The target is V-type ATP synthase subunit F from a Methanomicrobiales archaeon.

Target sequence: MKMAVLGDEDLVWGMMLAGIRKARITKGPDDTREALNEWLRSPEIGVILLAGYAADQVRPFLSTVRKSRRLYPLIIEIRDESRRESNQSDPVGSERMGGTHGEGSHG

Starting nanobody, numbered sequentially along the chain: QVQLVESGGGLVQAGDSLRLSCAASGRYFEDWTMGWFRQAPGKERERVASIYWDGSSIDYADSVKGRFTISRDNAKRTLYLQMNTLKPEDTAVYYCAAITSSGSAYWGQGTQVTVSS

Computed backbone of the complex, before any changes:
Amino acid sequence: MKMAVLGDEDLVWGMMLAGIRKARITKGPDDTREALNEWLRSPEIGVILLAGYAADQVRPFLSTVRKSRRLYPLIIEIRDESRRESNQSDPVGSERMGGTHGEGSHG
Amino acid sequence: QVQLVESGGGLVQAGDSLRLSCAASGRYFEDWTMGWFRQAPGKERERVASIYWDGSSIDYADSVKGRFTISRDNAKRTLYLQMNTLKPEDTAVYYCAAITSSGSAYWGQGTQVTVSS
């Protein structure tokens, strides 16, 4: 059972360094839905790492998938500190990390 | 199905130049995002440079800016890294990497670059 990653260039390269071999740089919401549909039908994929901003762009689609009776694949949303700060529109005094990166990844 | 083969590594002196090549097998090379990575002994592999499929986005590690140039030749299905003003700290195994349009990721086997004083 394999992991896949879908998101921006930095997330994808970072996950390739961690050994992931199913990887797509999304070109927008339509592309994100297309990739998810492909991988939802792939029996070898057990986990999809999805960039948080890309998840936000397809929220109704994700709601439908999560309400289904699927056990796999798990879709895990990954927080991107730099993109998350932009999307929040607020100065960030403290932050909850979505991954294992420390507070230094804000910088 | 997809293979990446690096060449052009070797032993050089500080201040020298080298040009690395990565020959790619497969169709649709022009749709791939590609990069060069390196790993020095005892260190983690790091991105050196990357280039989007259309050449529109190029990124470099701070340690190589102004000295290294990434480029691609879609007709030859080849990725290049021109390395100028080499320093001993550039000594590493250099890896070619690709993200294909079909959502698959590949690494080459690497080529050794050794820069002596």

All structures and binding outcomes here are computed, and none has been checked by experiment.

## Design 1

With proline in place of Ser104 and glutamate in place of Ala105, both in CDR3, is the nanobody expected to bind more or less avidly?

Prediction: Far less avidly, and the starting design remains the incumbent. No reliable pose emerges. Originally, Ser104 only grazes the target, while Ala105 rests against target Met16 and Arg21 and forms a backbone hydrogen bond with the latter. A rigid proline or a larger, charged neighbour could disturb that fit.

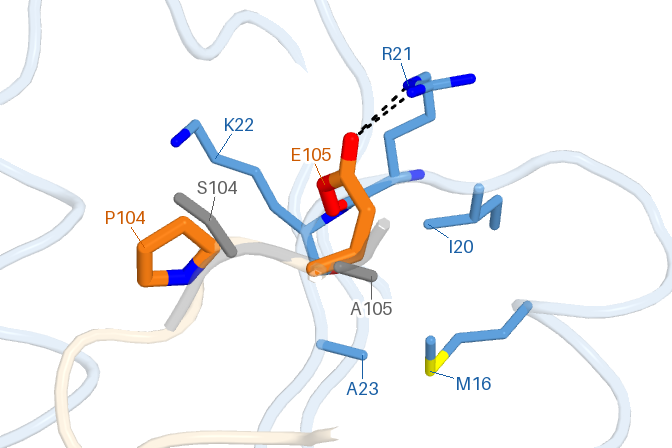
Substitutions at 104 and 105 near target Met16, Arg21 and Lys22, with old side chains gray, new ones orange and target residues blue. Here and below, any dashes link polar atoms that lie close in one sampled model; the discussion ignores those that don't recur across predictions.

## Design 2

Does serine in place of CDR3's Gly103 leave the target more firmly bound than the incumbent does?

Prediction: Yes, more firmly, and this becomes the incumbent. Serine keeps glycine's backbone hydrogen bond with target Ala23 and adds contact with Arg24, while binder Tyr52 reaches target Ile25. A side chain here probably extends the backbone pairing into a broader contact.

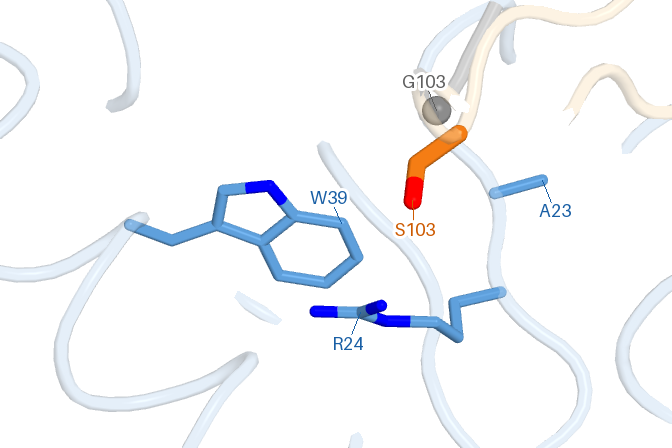
Serine in place of Gly103 near target Ala23 and Arg24, with the old binder laid onto the new pose.

## Design 3

Is methionine in place of CDR3's Ala97 predicted to enhance affinity, reduce it or be neutral?

Prediction: Strongly affinity-reducing, so the incumbent stays. Alanine touches target Trp13, and methionine reaches Met16 as well. Despite other added contacts, binder Arg47 loses its salt bridge and Ser50 its hydrogen bond to target Glu9. The longer side chain may push the partners out of alignment.

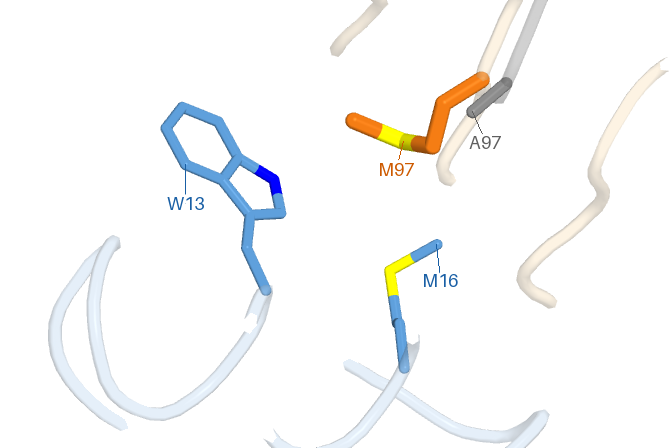
Methionine in place of Ala97 beside target Trp13 and Met16.

## Design 4

Should we expect tyrosine in place of CDR1's Gly35 to outperform the incumbent?

Prediction: No, it underperforms badly and is dropped. Glycine lies just within reach of target Trp13, and with tyrosine the complex cannot be placed with confidence. There is probably too little room for the ring.

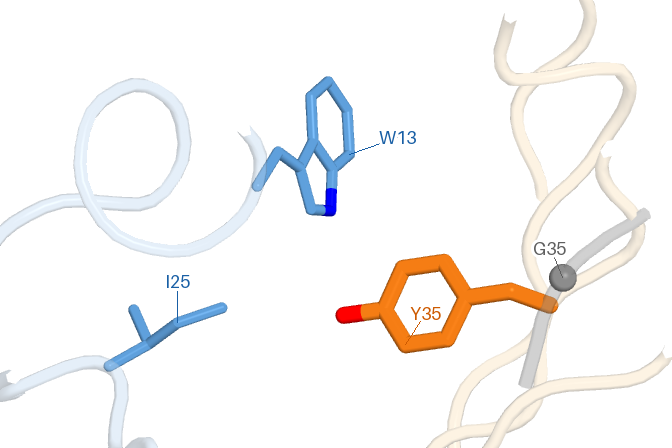
Tyrosine in place of Gly35 near target Trp13 and Ile25.

## Design 5

Are aspartates in place of CDR1's Thr33 and CDR3's Ser104 likely to strengthen binding?

Prediction: Yes, likely, and both join the incumbent. Asp33 keeps threonine's contact with target Ile25 and adds a salt bridge to Lys27. Asp104 turns a glancing contact into a salt bridge with target Lys22. Matching these lysines plausibly outweighs binder Asp59 drawing near the like-charged target Glu9, though neither substitution can take sole credit.

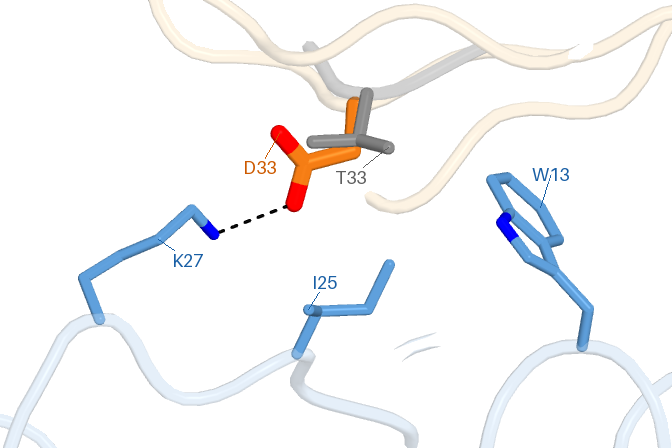
Aspartate in place of Thr33 near target Ile25 and Lys27.

## Design 6

Would glutamate in place of Asp33, with leucine in place of CDR2's Trp53, strengthen the binder's modelled grip?

Prediction: No, the grip weakens, and neither is kept. Glu33 still touches target Ile25 but loses the Lys27 salt bridge. Leu53 lies closer against that lysine than tryptophan does, while binder Tyr52 leaves it and gains a hydrogen bond to target Glu9. Keeping a charge does not guarantee keeping its pairing, although either substitution could explain the decline.

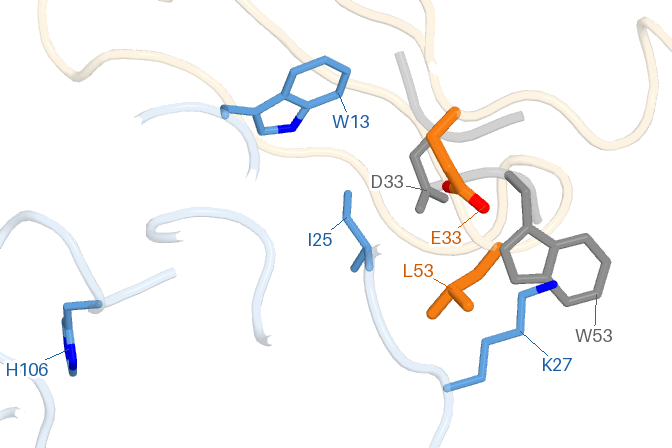
Substitutions at 33 and 53 near target Ile25 and Lys27.

## Design 7

Given asparagine in place of Trp53 and tyrosine in place of Ala105, does predicted binding become more or less avid?

Prediction: Much less avid, and the incumbent stands. Position 53 only brushes target Lys27 either way. Tyr105 still touches target Met16 and Arg21 and donates a hydrogen bond to Ile20's backbone, but alanine's backbone bond with Arg21 disappears. The ring may be prising CDR3 away from that pairing.

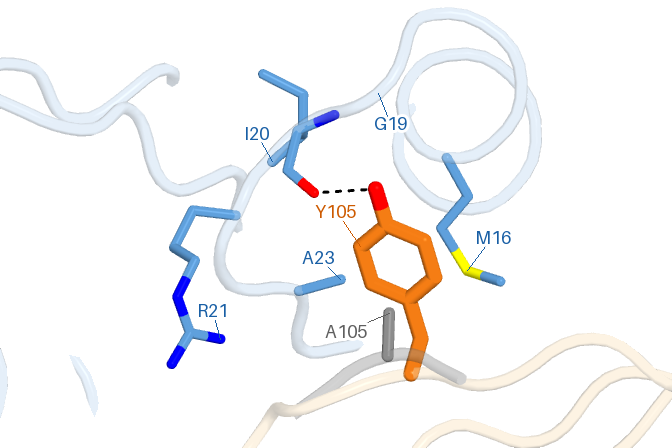
Tyrosine in place of Ala105 near target Met16, Ile20 and Arg21.

## Design 8

Is the target held more firmly with glycine back in place of Ser103?

Prediction: No, less firmly, so serine stays. The backbone bond with target Ala23 survives, but serine's side-chain contact, here with target Trp39, is lost. Glycine's greater flexibility may also make the loop costlier to order.

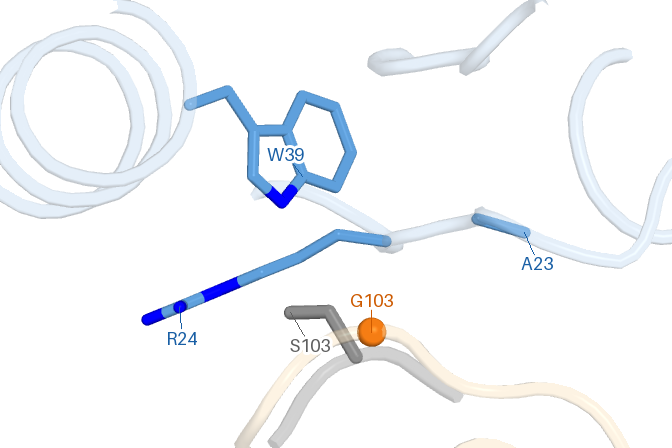
Glycine in place of Ser103 near target Ala23, Arg24 and Trp39.

## Design 9

How should valine in place of Ile99 with tyrosine in place of Ala105, both in CDR3, be classed for predicted affinity?

Prediction: Sharply affinity-reducing, and both are discarded. The shorter valine retains target Trp13, Met16 and Ile25 but no longer reaches Ala23. Tyr105 again trades the backbone bond with target Arg21 for a side-chain bond to Ile20. That recurring loss casts suspicion on tyrosine without clearing valine.

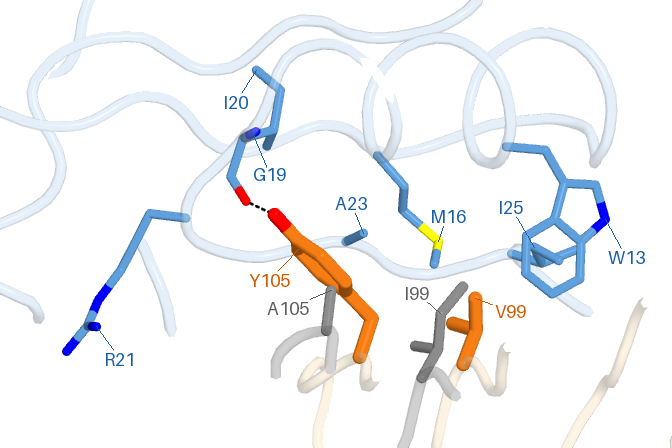
Substitutions at 99 and 105 near target Trp13, Met16, Arg21 and Ala23.

## Design 10

Is it correct to expect leucine in place of Tyr52 and threonine in place of Ser57, both in CDR2, to beat the incumbent?

Prediction: Correct, and this is the new incumbent. Leu52 keeps tyrosine's contacts with target Glu9 and Ile25, leaving Lys27 to binder Trp53. Thr57 skims Glu9, whereas serine has no steady contact. Binder Asp33 loses its salt bridge, but Asp59 moves clear of Glu9. Relief of that repulsion may help, though the two substitutions' roles cannot be separated.

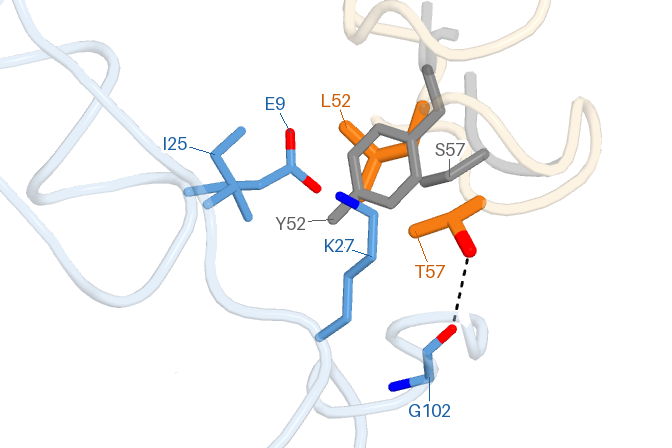
Substitutions at 52 and 57 near target Glu9, Ile25 and Lys27.

## Design 11

Is binding likely to improve with isoleucine in place of Leu52 and glycine in place of Ser103?

Prediction: No, it probably weakens, and the incumbent holds. Ile52 keeps target Glu9 but loses Ile25. Gly103 preserves the Ala23 backbone pairing but lacks the hydrogen bond that serine now makes to target Arg24. Binder Ser102 also loses its backbone bond to target Lys22. Design 8 makes glycine the likelier cause.

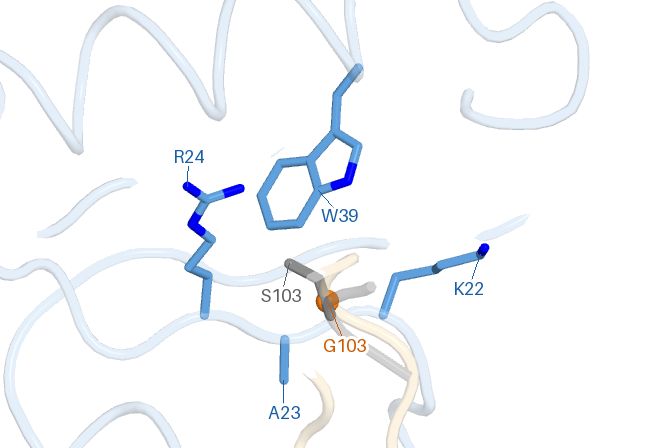
Glycine in place of Ser103 near target Lys22, Ala23 and Arg24.

## Design 12

Would serine in place of Gly35 tighten the computed grip?

Prediction: No, binding stays roughly where it is, and glycine is retained. Serine makes fuller contact with target Trp13. A small side chain apparently fits here but adds little.

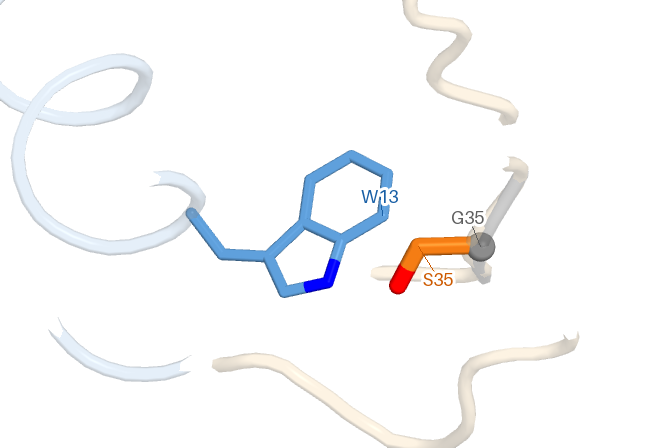
Serine in place of Gly35 beside target Trp13.

## Design 13

With arginine in place of Gly35 and valine in place of Ile99, should the nanobody bind more or less avidly?

Prediction: Far less avidly, it seems, and neither is carried forward. Arg35 lies against target Trp13 and forms a salt bridge with Glu9, but the binder adopts a different pose, and Val99 loses isoleucine's contacts with target Met16 and Ala23. The new charge pair may come at the expense of the hydrophobic fit.

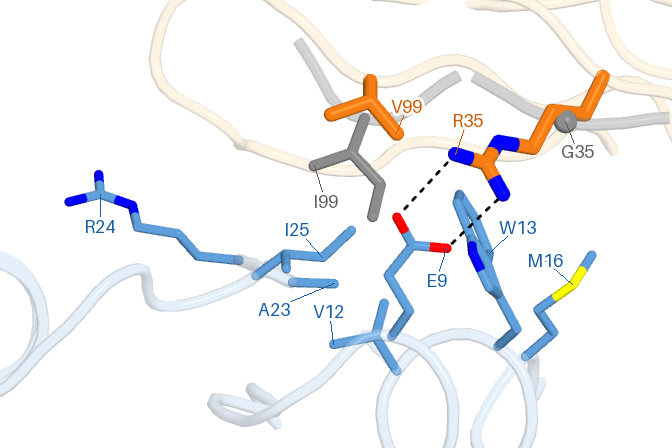
Substitutions at 35 and 99 near target Glu9, Trp13, Met16 and Ala23.

## Design 14

Does leucine in place of Ser103 secure the target more firmly in the model?

Prediction: No, about as firmly, so serine remains. Leucine keeps the backbone bond with target Ala23 and spreads across Arg24, Ala35, Glu38 and Trp39. That added packing seems to balance the loss of serine's hydrogen bond to Arg24 and binder Ser102's bond to target Lys22.

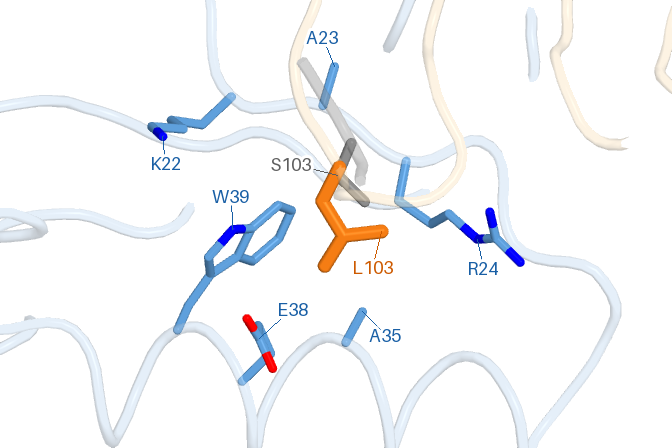
Leucine in place of Ser103 near target Arg24, Ala35, Glu38 and Trp39.

## Design 15

Does asparagine in place of Ala97 count as enhancing, reducing or neutral for predicted affinity?

Prediction: Affinity-reducing, and alanine stays. Alanine now only lightly touches target Trp13 and Met16, while asparagine presses against Trp13. Burying an amide there is probably costly. Since methionine also fares poorly, size may matter as well as polarity.

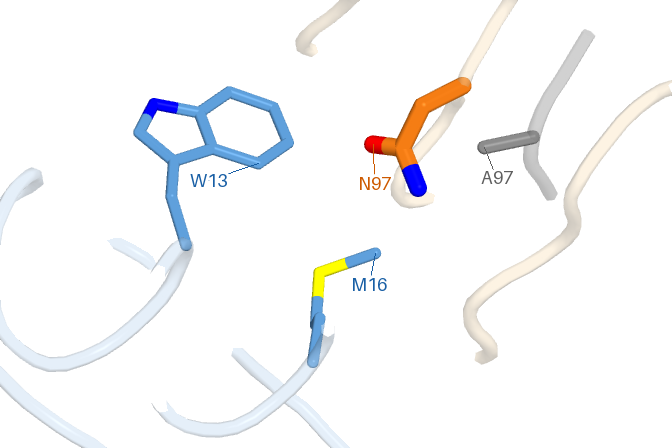
Asparagine in place of Ala97 beside target Trp13 and Met16.

## Design 16

Is glutamate in place of Trp53, with lysine in place of Ala105, expected to outperform the incumbent?

Prediction: No, it falls far short and is set aside. The modelled pose is too uncertain to show what replaces Trp53's contact with target Lys27 or Ala105's fit against Met16 and Arg21. Position 105 is again suspect, but is not tested alone.

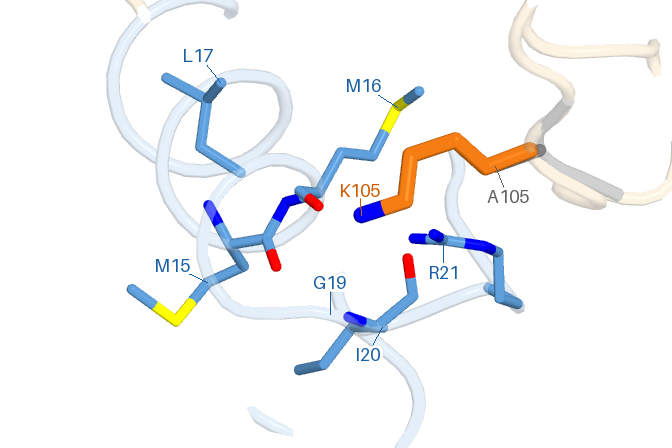
Lysine in place of Ala105 near target Met16 and Arg21, with the variant laid onto the earlier design's pose.

## Design 17

Are glutamates in place of Ser103 and Ala105 likely to strengthen binding?

Prediction: No, they probably weaken it greatly, and the incumbent is unchanged. The original residues form hydrogen bonds with target Arg21, Ala23 and Arg24, while the variant yields no dependable pose. Nearby arginines might seem to invite acids, but a snug backbone fit may matter more.

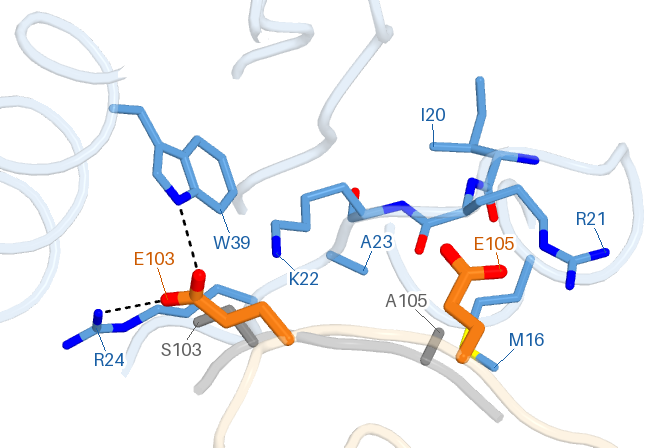
Glutamates at 103 and 105 near target Arg21, Ala23 and Arg24.

## Design 18

Would phenylalanine in place of Gly35 and asparagine in place of Asp104 improve the predicted grip?

Prediction: No, they loosen it, and neither is adopted. Phe35 reaches target Met16 and Ile25, while Asn104 reduces the Lys22 salt bridge to a hydrogen bond. Binder Arg47 loses its salt bridge with target Asp10, Ser50 and Leu52 lose packing, and Asp59 again approaches target Glu9. Added bulk and lost charge could both contribute.

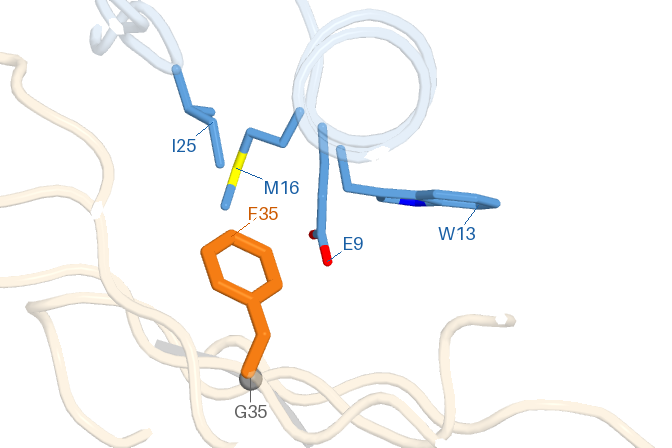
Phenylalanine in place of Gly35 near target Trp13, Met16 and Ile25.

## Design 19

With only isoleucine in place of Leu52, is binding expected to be more or less avid?

Prediction: Apparently neither, and leucine is kept. Both isomers touch target Glu9 and Ile25. This further points to Gly103 as the main cause of design 11's decline.

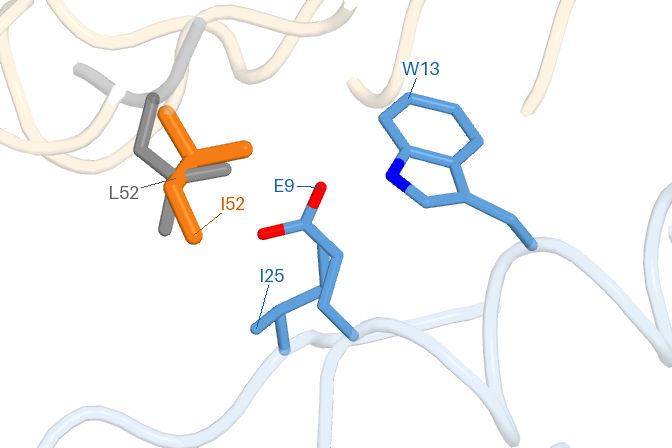
Isoleucine in place of Leu52 near target Glu9 and Ile25.

## What the predictions favor

Design 10 is the best overall, predicted to bind far better than the start and with a confidently modelled interface. It carries Asp33, Leu52, Thr57, Ser103 and Asp104.

Final sequence: QVQLVESGGGLVQAGDSLRLSCAASGRYFEDWDMGWFRQAPGKERERVASILWDGSTIDYADSVKGRFTISRDNAKRTLYLQMNTLKPEDTAVYYCAAITSSSDAYWGQGTQVTVSS

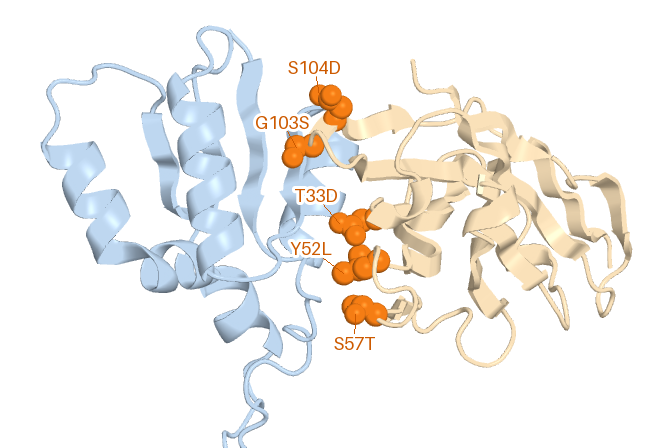
The final complex, with the target pale blue, the binder pale orange and side chains that differ from the start as orange spheres.

The predictions favor hydrophobic cover for the target's helical Trp13, Met16 and Leu17, supplied by binder Phe37, Ile99, Trp107 and the nonpolar stem of Arg45. Nearby, position 35 suits glycine or serine and position 97 suits alanine. Designs with bulkier residues at either site, or valine at 99, fare worse, though several carry a second substitution.

Along target residues 21 to 24, the models favor CDR3 backbone pairing. Position 103 benefits from a side chain, with serine and leucine about equal. Alanine is the safest choice at 105, since every design replacing it scores far worse, always alongside another change.

Polar partners complete the interface: binder Arg47 for target Glu9 and Asp10, Ser50 for Glu9, and Asp104 for Lys22. Binder Asp33 and either leucine or isoleucine at 52 cover target Ile25, while Trp53 rests against Lys27, where a salt bridge appears dispensable. Above all, the predictions argue against adding bulk or charge that disturbs the fit around target Trp13 or the CDR3 backbone bonds.